Client: The target is a BolA family transcriptional regulator from Pseudomonadota: MTTGITAEALRARLAELLAPSQLEVIDESAAHAGHAGAAPGGGTHFRVRIASPRFAGLSPVARHRLVYDSLRDFLERGLHALAIETL

The starting nanobody is: QVQLQESGGGLVQAGGSLKLSCTASGLTSNILDMGWFRQIARKKREFVASIQLSDGSTNYLDSVKGRFIISRDDAKNTLYLQMNSLKPEDTAVYYCAALRLEDDPPFLFEWKYWGQGTQVTVSS

Here is the predicted structure of the unmutated complex.
């Protein structure tokens, strides 16, 4: 049995850590099925669209890095690719 | 084309040390981080450590912090993982990986490039 990462889990983590004013998390794992890095049951490829007051004073790369780092423990559970759009 | 190759795995007793190496070729400016992952038997691959190529900032899995040290030698394009105070639970296949930033669309972070893995076995 393979336990995958879900968009709901990522959304909950980002809501808790970054207090976003806008947040969309999209599971794109099915679009990458059959490619290297894809896993049975999904949970490997996600898109995040996010606006947060925690971005104040951060460069664009720093904003995107902050979002990536907030999901660090999901790397342990197979998160492979993360597309991030700060709003 | 980015290629990564690990070495330095082996059998070691608990409490011992090993140093893993990863030689890299074909690195491009859009490779932002390098890191180590591990696959413990019957579990999903997990993050171990990473280093940002731009400034040397490191990040570690909590259970290895203080025991494992990631570093690199820019002149040799080689990434290292010094593993100290090894425990049986550290037994795994260790993979070197490179994080790519895709310029189109902007800010896609992907662990795109992987080595073949090197086995580390820690006996009790």
């Amino acid at each position: 049995m393979t336990t995958g990462i879900t968009a709901e889990a990522l959304r909950a983590r980002l809501a808790e850590l970054l207090a976003p004013s806008q947040l969309e998390v999209i599971d794109e794992s099915a679009a990458h099925a059959g490619h290297a890095g894809a896993a049975p049951g999904g949970g490997t490829h996600f898109r995040v669209r996010i606006a947060s007051p925690r971005f104040a004073g951060l460069s664009p790369v720093a904003r995107h890095r902050l979002v990536y780092d907030s999901l660090r423990d999901f790397l342990e559970r197979g998160l492979h690719a993360l597309a991030i759009e700060t709003l | 084309q980015v290629q990564l190759q690990e070495s330095g795995g082996g059998l070691v007793q608990a409490g011992g040390s090993l140093k893993l190496s990863c030689t890299a070729s074909g690195l491009t400016s859009n490779i932002l981080d390098m890191g180590w992952f591990r696959q413990i038997a019957r579990k999903k691959r997990e993050f171990v450590a990473s280093i940002q190529l731009s400034d040397g900032s490191t990040n570690y899995l909590d259970s290895v912090k203080g025991r494992f040290i990631i570093s690199r030698d820019d002149a040799k394009n080689t990434l290292y993982l010094q593993m100290n105070s090894l425990k049986p639970e550290d037994t795994a296949v260790y993979y070197c990986a490179a994080l790519r930033l895709e310029d189109d669309p902007p800010f896609l972070f992907e662990w795109k490039y992987w080595g073949q893995g090197t086995q580390v076995t820690v006996s009790s």

How does it sit?

Consultant: All structures and outcomes here are computed predictions, not measurements. Numbering is sequential along each chain, with no antibody scheme.

The binder's CDR3 loop lies along a target strand, with Phe107, Phe109 and Trp111 making backbone hydrogen bonds to target Ile84, Leu82 and His80. On the neighboring helix, binder Leu99 and Phe109 rest against target Tyr68, while binder Asp33 forms a salt bridge with target Arg65.

Client: What does W111H do?

Consultant: It is computed to be unfavorable. Binder Trp111 hydrogen-bonds to target Tyr68 and His80, whereas the variant has no reliable pose. Histidine may be too small to fill that space.

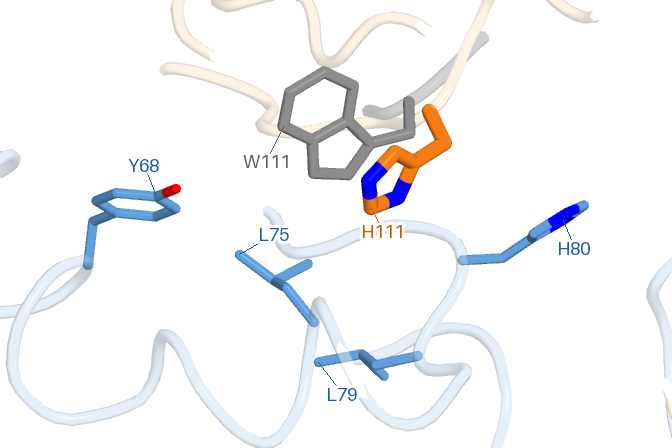
W111H near target Tyr68 and His80, with the old side chain gray, the new one orange and target residues blue. In every panel, a dashed line is a polar contact in that particular model; a bond that most other predictions lack is treated as absent in the text.

Client: And L99I, in CDR3?

Consultant: This is computed to be favorable and becomes the incumbent, the design that further replacements build on. Both side chains touch target Tyr68, but the pose shifts. Binder Leu32 and Asp33 now meet that ring, with Asp33 also hydrogen-bonding to it. The Asp33 salt bridge to target Arg65 goes, as does some packing on target Arg65 and Leu75. Isoleucine branches closer to the backbone, which may reseat the binder around Tyr68.

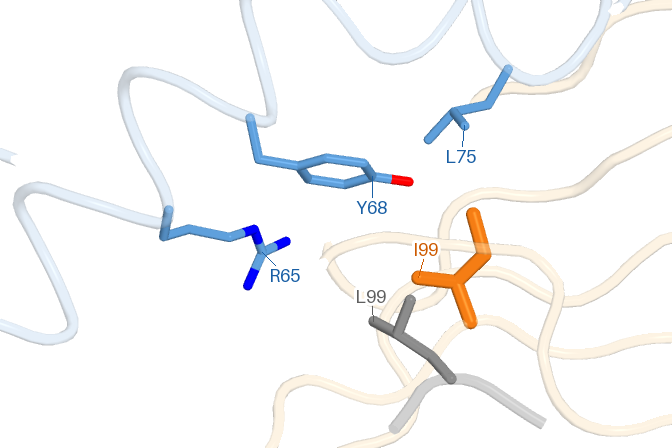
L99I beside target Arg65, Tyr68 and Leu75.

Client: What about F109L?

Consultant: The computed effect is strongly unfavorable. Binder Phe109 contacts target His64, Tyr68 and Ile84, bridging helix and strand. With leucine no dependable pose emerges, suggesting that a smaller, nonaromatic group cannot span them.

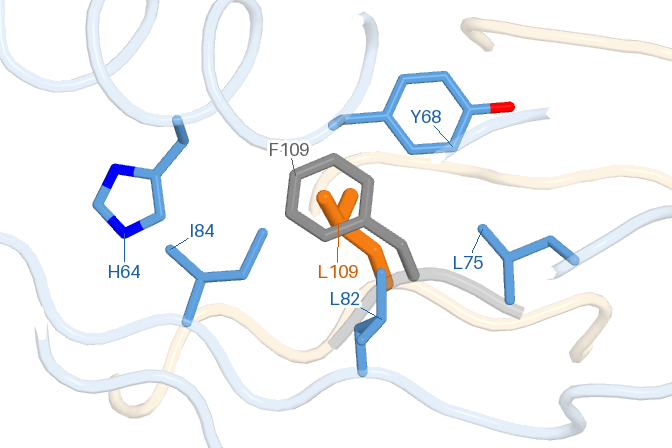
F109L among target His64, Tyr68 and Ile84.

Client: How does L101F fare in the same loop?

Consultant: It is computed to be unfavorable. Binder Leu101 only grazes target Val61, while phenylalanine lies against both Val61 and His64. However, binder Asp33 stops packing on target Tyr68, which may outweigh the gain.

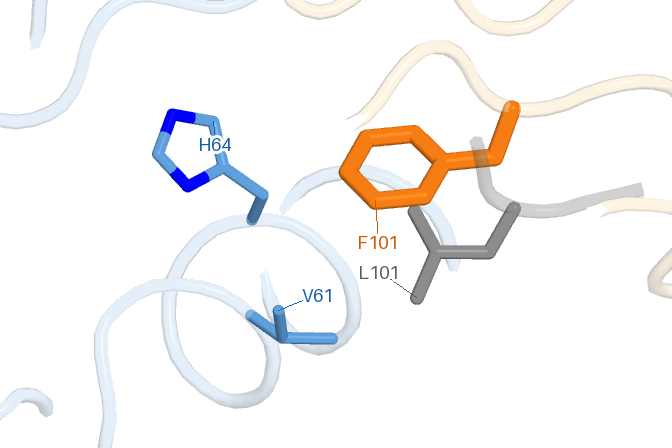
L101F beside target Val61 and His64.

Client: Suppose D103L and E110M go in together.

Consultant: The pair is computed to be favorable, and both join the incumbent. In CDR3, Asp103 has no stable partner, but Leu103 reaches target Val61 and His64. Met110 keeps Glu110's contact with target Ala81 and adds His80. Binder Phe107 trades target His64 for Glu85, and Trp111 loses a hydrogen bond to the target's Leu75 backbone. Nonpolar side chains plausibly suit these patches better than acids, though neither replacement can be credited alone.

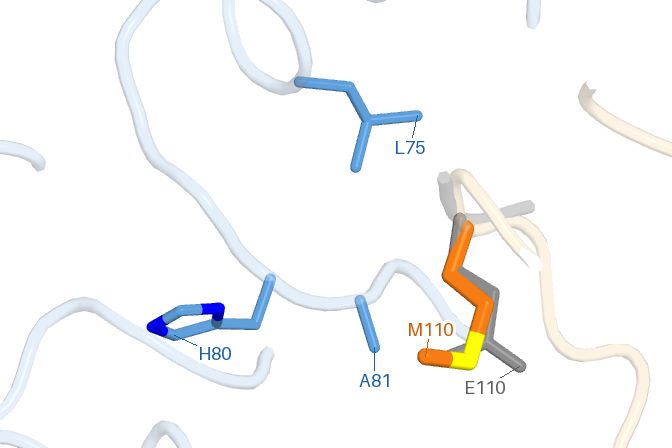
E110M near target His80 and Ala81.

Client: What of F107M with M110T?

Consultant: Together they are computed to be strongly unfavorable. Met107 keeps the backbone bond to target Ile84 but touches His64 instead of Glu85. Thr110 exchanges packing on target His80 for a hydrogen bond to its backbone. Binder Leu101 and Leu103 both leave target Val61, a possible cost that cannot be assigned to either replacement.

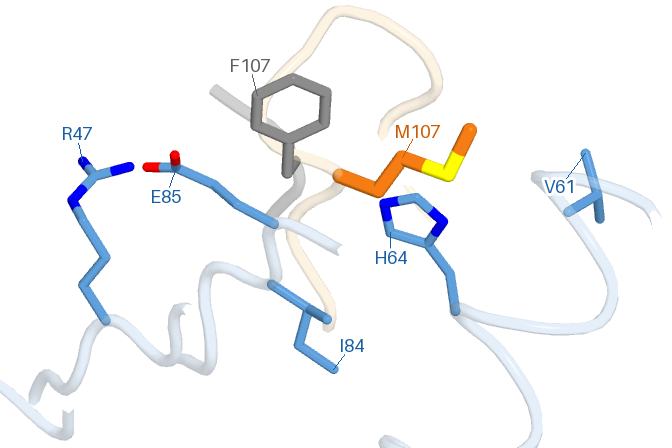
F107M near target His64, Ile84 and Glu85.

Client: And F107Y alone?

Consultant: That variant is computed to be markedly unfavorable. Tyrosine keeps the backbone bond and likewise moves from target Glu85 to His64, while binder Leu103 loses target Val61 and His64. The relocated ring may displace Leu103.

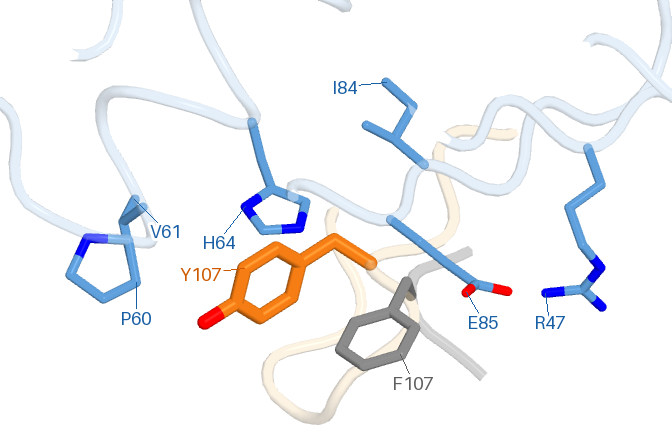
F107Y near target Val61, His64 and Glu85.

Client: What happens with L32I, in CDR1?

Consultant: The computed outcome is strongly unfavorable. Either isomer contacts target Arg65 and Tyr68, so the local contacts do not explain it. Farther away, binder Pro106 engages the target strand and Leu103 loses target Val61 and His64, hinting at a costly CDR3 rearrangement.

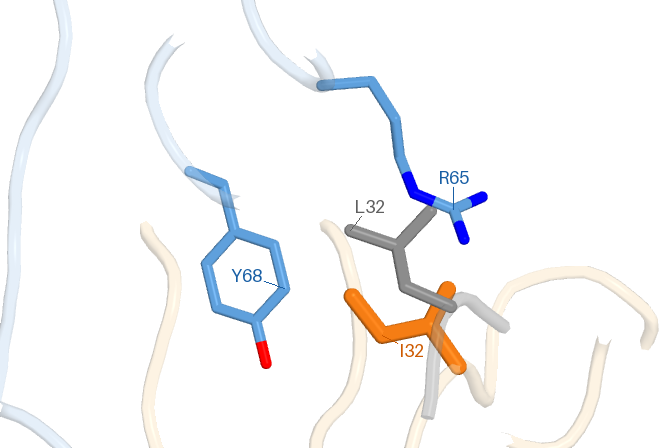
L32I beside target Arg65 and Tyr68.

Client: How does L101F do on the present incumbent?

Consultant: It is again computed to be unfavorable. Binder Leu101 now rests on target Val61, and phenylalanine adds His64, but binder Leu108 loses target Ala81. In both backgrounds, the extra bulk seems to cost packing elsewhere.

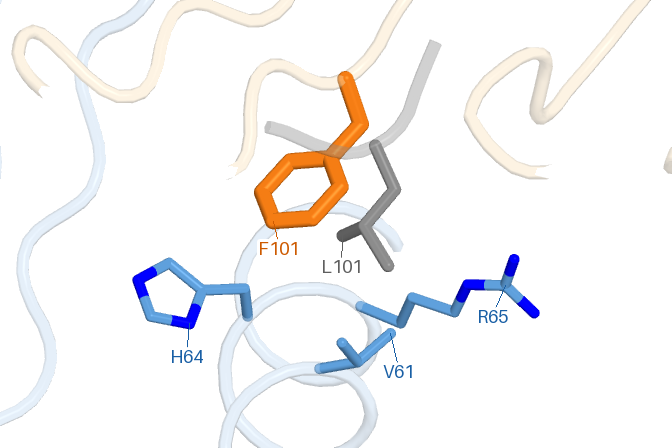
L101F near target Val61, His64 and Arg65.

Client: What about S50N plus L108G?

Consultant: This combination is computed to be highly unfavorable. In the incumbent, Ser50 of CDR2 hydrogen-bonds to target Glu76, and Leu108 covers target Ala81. The variant cannot be placed with confidence. Glycine may loosen CDR3, or asparagine may fit poorly.

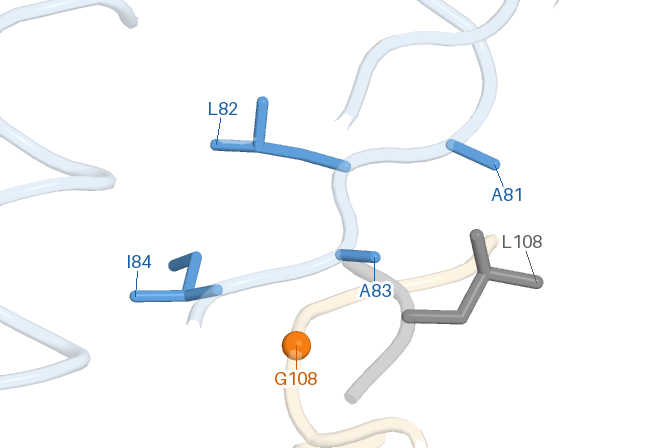
L108G along target Ala81, Leu82 and Ala83.

Client: And D33N with F107L?

Consultant: They are computed to be strongly unfavorable. The incumbent's Asp33 hydrogen-bonds to target Tyr68 and forms a salt bridge with Arg72, while its Phe107 lies against target Glu85. The variant lacks a trustworthy pose. Losing the charge could matter, but so could losing the ring.

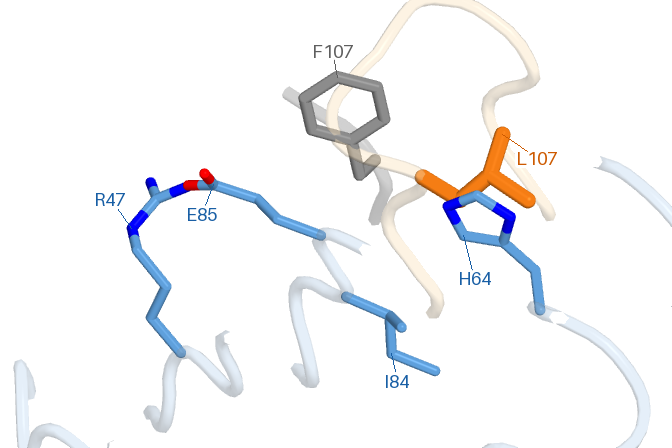
F107L near target Ile84 and Glu85.

Client: What does D33E do?

Consultant: It too is computed to be strongly unfavorable, with no settled pose. Glutamate keeps the charge but is one carbon longer, so engaging both target Tyr68 and Arg72 probably depends on aspartate's reach.

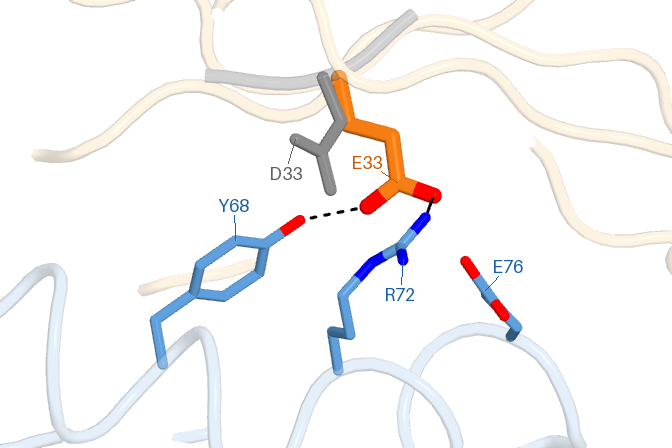
D33E near target Tyr68, Arg72 and Glu76.

Client: And D33P?

Consultant: Proline is computed to be very unfavorable. Unable to supply aspartate's hydrogen bond or salt bridge, it merely brushes target Tyr68 and Glu76. The binder shifts, and its Leu32 and Ile99 leave Tyr68, suggesting that Asp33 holds this cluster together.

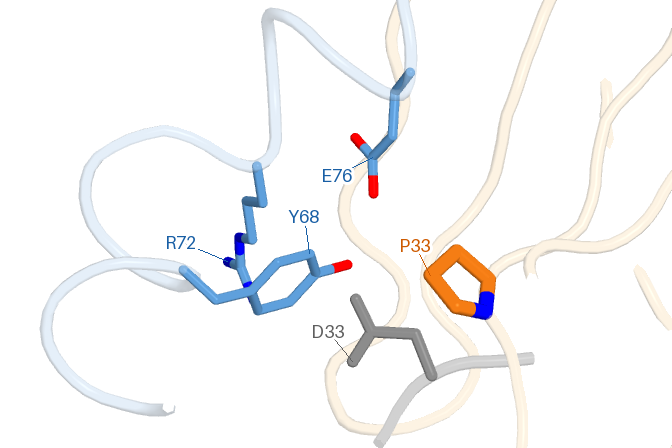
D33P beside target Tyr68, Arg72 and Glu76.

Client: How about F109W?

Consultant: The computed result is strongly unfavorable. No reliable pose replaces phenylalanine's fit among target His64, Tyr68 and Ile84. Since smaller leucine also fares badly, this site appears selective for size and shape.

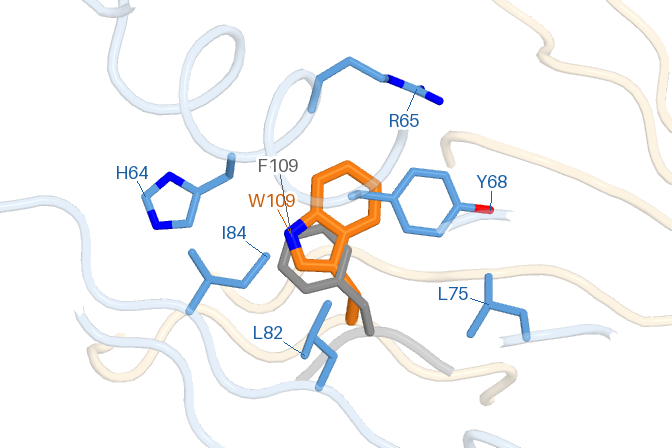
F109W among target His64, Tyr68 and Ile84.

Client: What if I99L restores the starting residue?

Consultant: The reversal is computed to be strongly unfavorable. Leucine still touches target Tyr68, but the pose moves and binder Leu32 and Asp33 lose their hold on that ring. This supports the idea that isoleucine helps by positioning other residues.

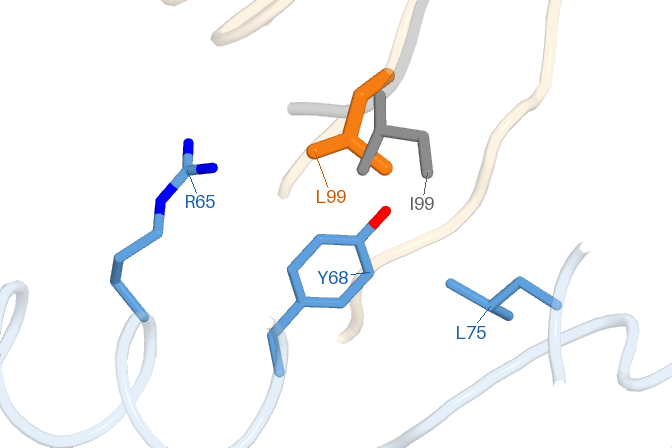
I99L beside target Arg65, Tyr68 and Leu75.

Client: What does S54R do in CDR2?

Consultant: It is computed to be favorable and enters the incumbent. Ser54 hydrogen-bonds to target Arg65, whereas arginine lies against Arg65 and forms a salt bridge with target Asp69. That pairing presumably outweighs the repulsion between nearby positive charges. Binder Trp111 also regains its bond to the target's Leu75 backbone, though several unfavorable variants share that gain.

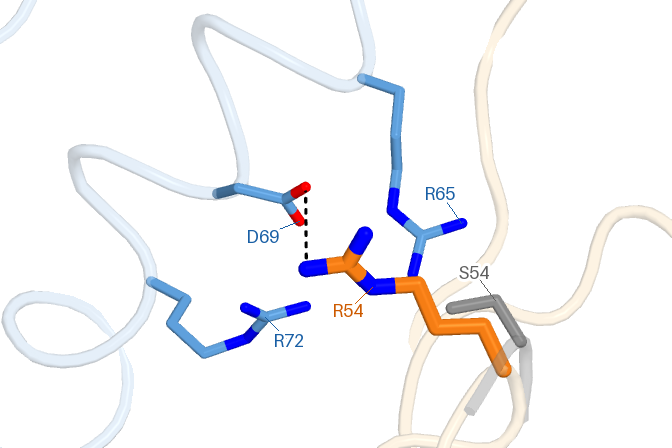
S54R near target Arg65 and Asp69.

Client: And I99Y with L103H?

Consultant: This pair is computed to be highly unfavorable. Binder Ile99 and Leu103 contact target Tyr68 and Val61 respectively, and the variant has no convincing pose. Crowding by tyrosine or the polarity of histidine could be responsible.

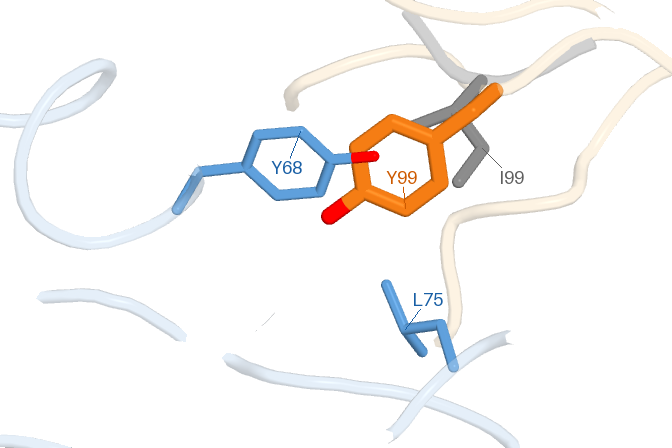
I99Y near target Tyr68 and Leu75, with the variant overlaid on the incumbent's pose.

Client: What about R54Y with L108W?

Consultant: The variant is computed to be unfavorable. Tyr54 has no lasting contact, giving up target Arg65 and Asp69. Trp108 keeps target Ala81 and Ala83 and adds His45 and Leu82, but binder Leu103 leaves target Val61, and Phe107 loses its backbone bond to target Ile84. The losses may outweigh the broader packing, though the two replacements cannot be judged separately.

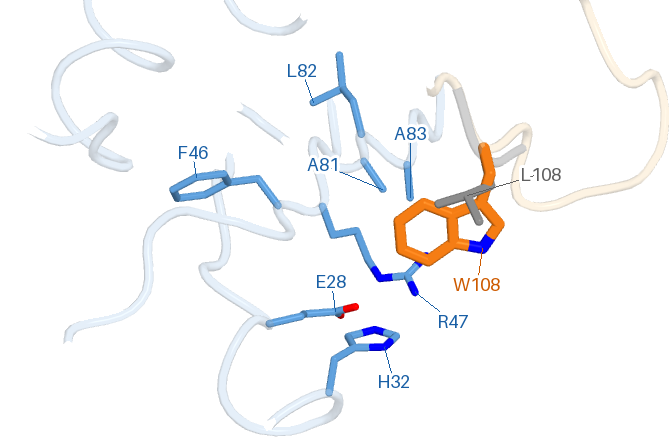
L108W beside target Ala81, Leu82 and Ala83.

Client: Which design is best overall?

Consultant: The one carrying S54R, L99I, D103L and E110M. It is computed to be far more favorable than the start, with a confidently predicted interface: QVQLQESGGGLVQAGGSLKLSCTASGLTSNILDMGWFRQIARKKREFVASIQLRDGSTNYLDSVKGRFIISRDDAKNTLYLQMNSLKPEDTAVYYCAAIRLELDPPFLFMWKYWGQGTQVTVSS

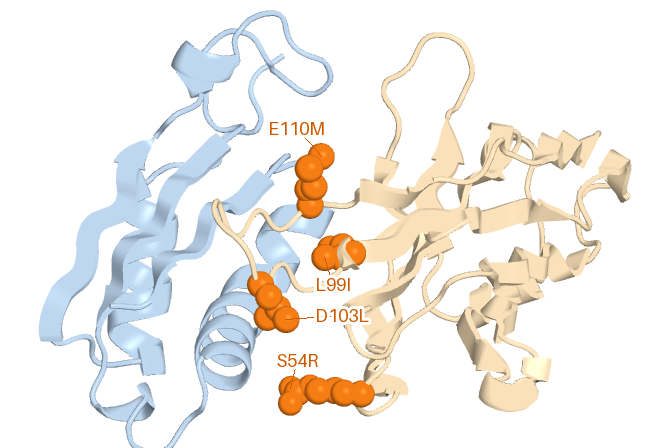
The final complex, with the target pale blue, the binder pale orange and side chains that differ from the start as orange spheres.

Client: So what does this target want from a binder?

Consultant: The predictions favor a close fit around target Tyr68, made by binder Leu32, Asp33, Ile99 and Phe109. Even conservative replacements at these positions are strongly disfavored. Nearby, they favor complementary polar groups: binder Asp33 for target Arg72, Arg54 for target Asp69, and hydrogen bonds from Ser50 and Asn59 to target Glu76.

In CDR3, they favor Phe107 and Phe109 pairing with the target strand through their backbones, and the large ring of Trp111 against target Leu75. The best design also puts Leu101 and Leu103 on target Val61, and nonpolar Leu108 and Met110 around target Ala81, although the evidence at 103, 108 and 110 comes only from paired replacements.

The predictions argue against changing the rings at 107, 109 and 111, lengthening or removing the acid at 33, and adding bulk, as with Phe101, that gains a local contact while disturbing others.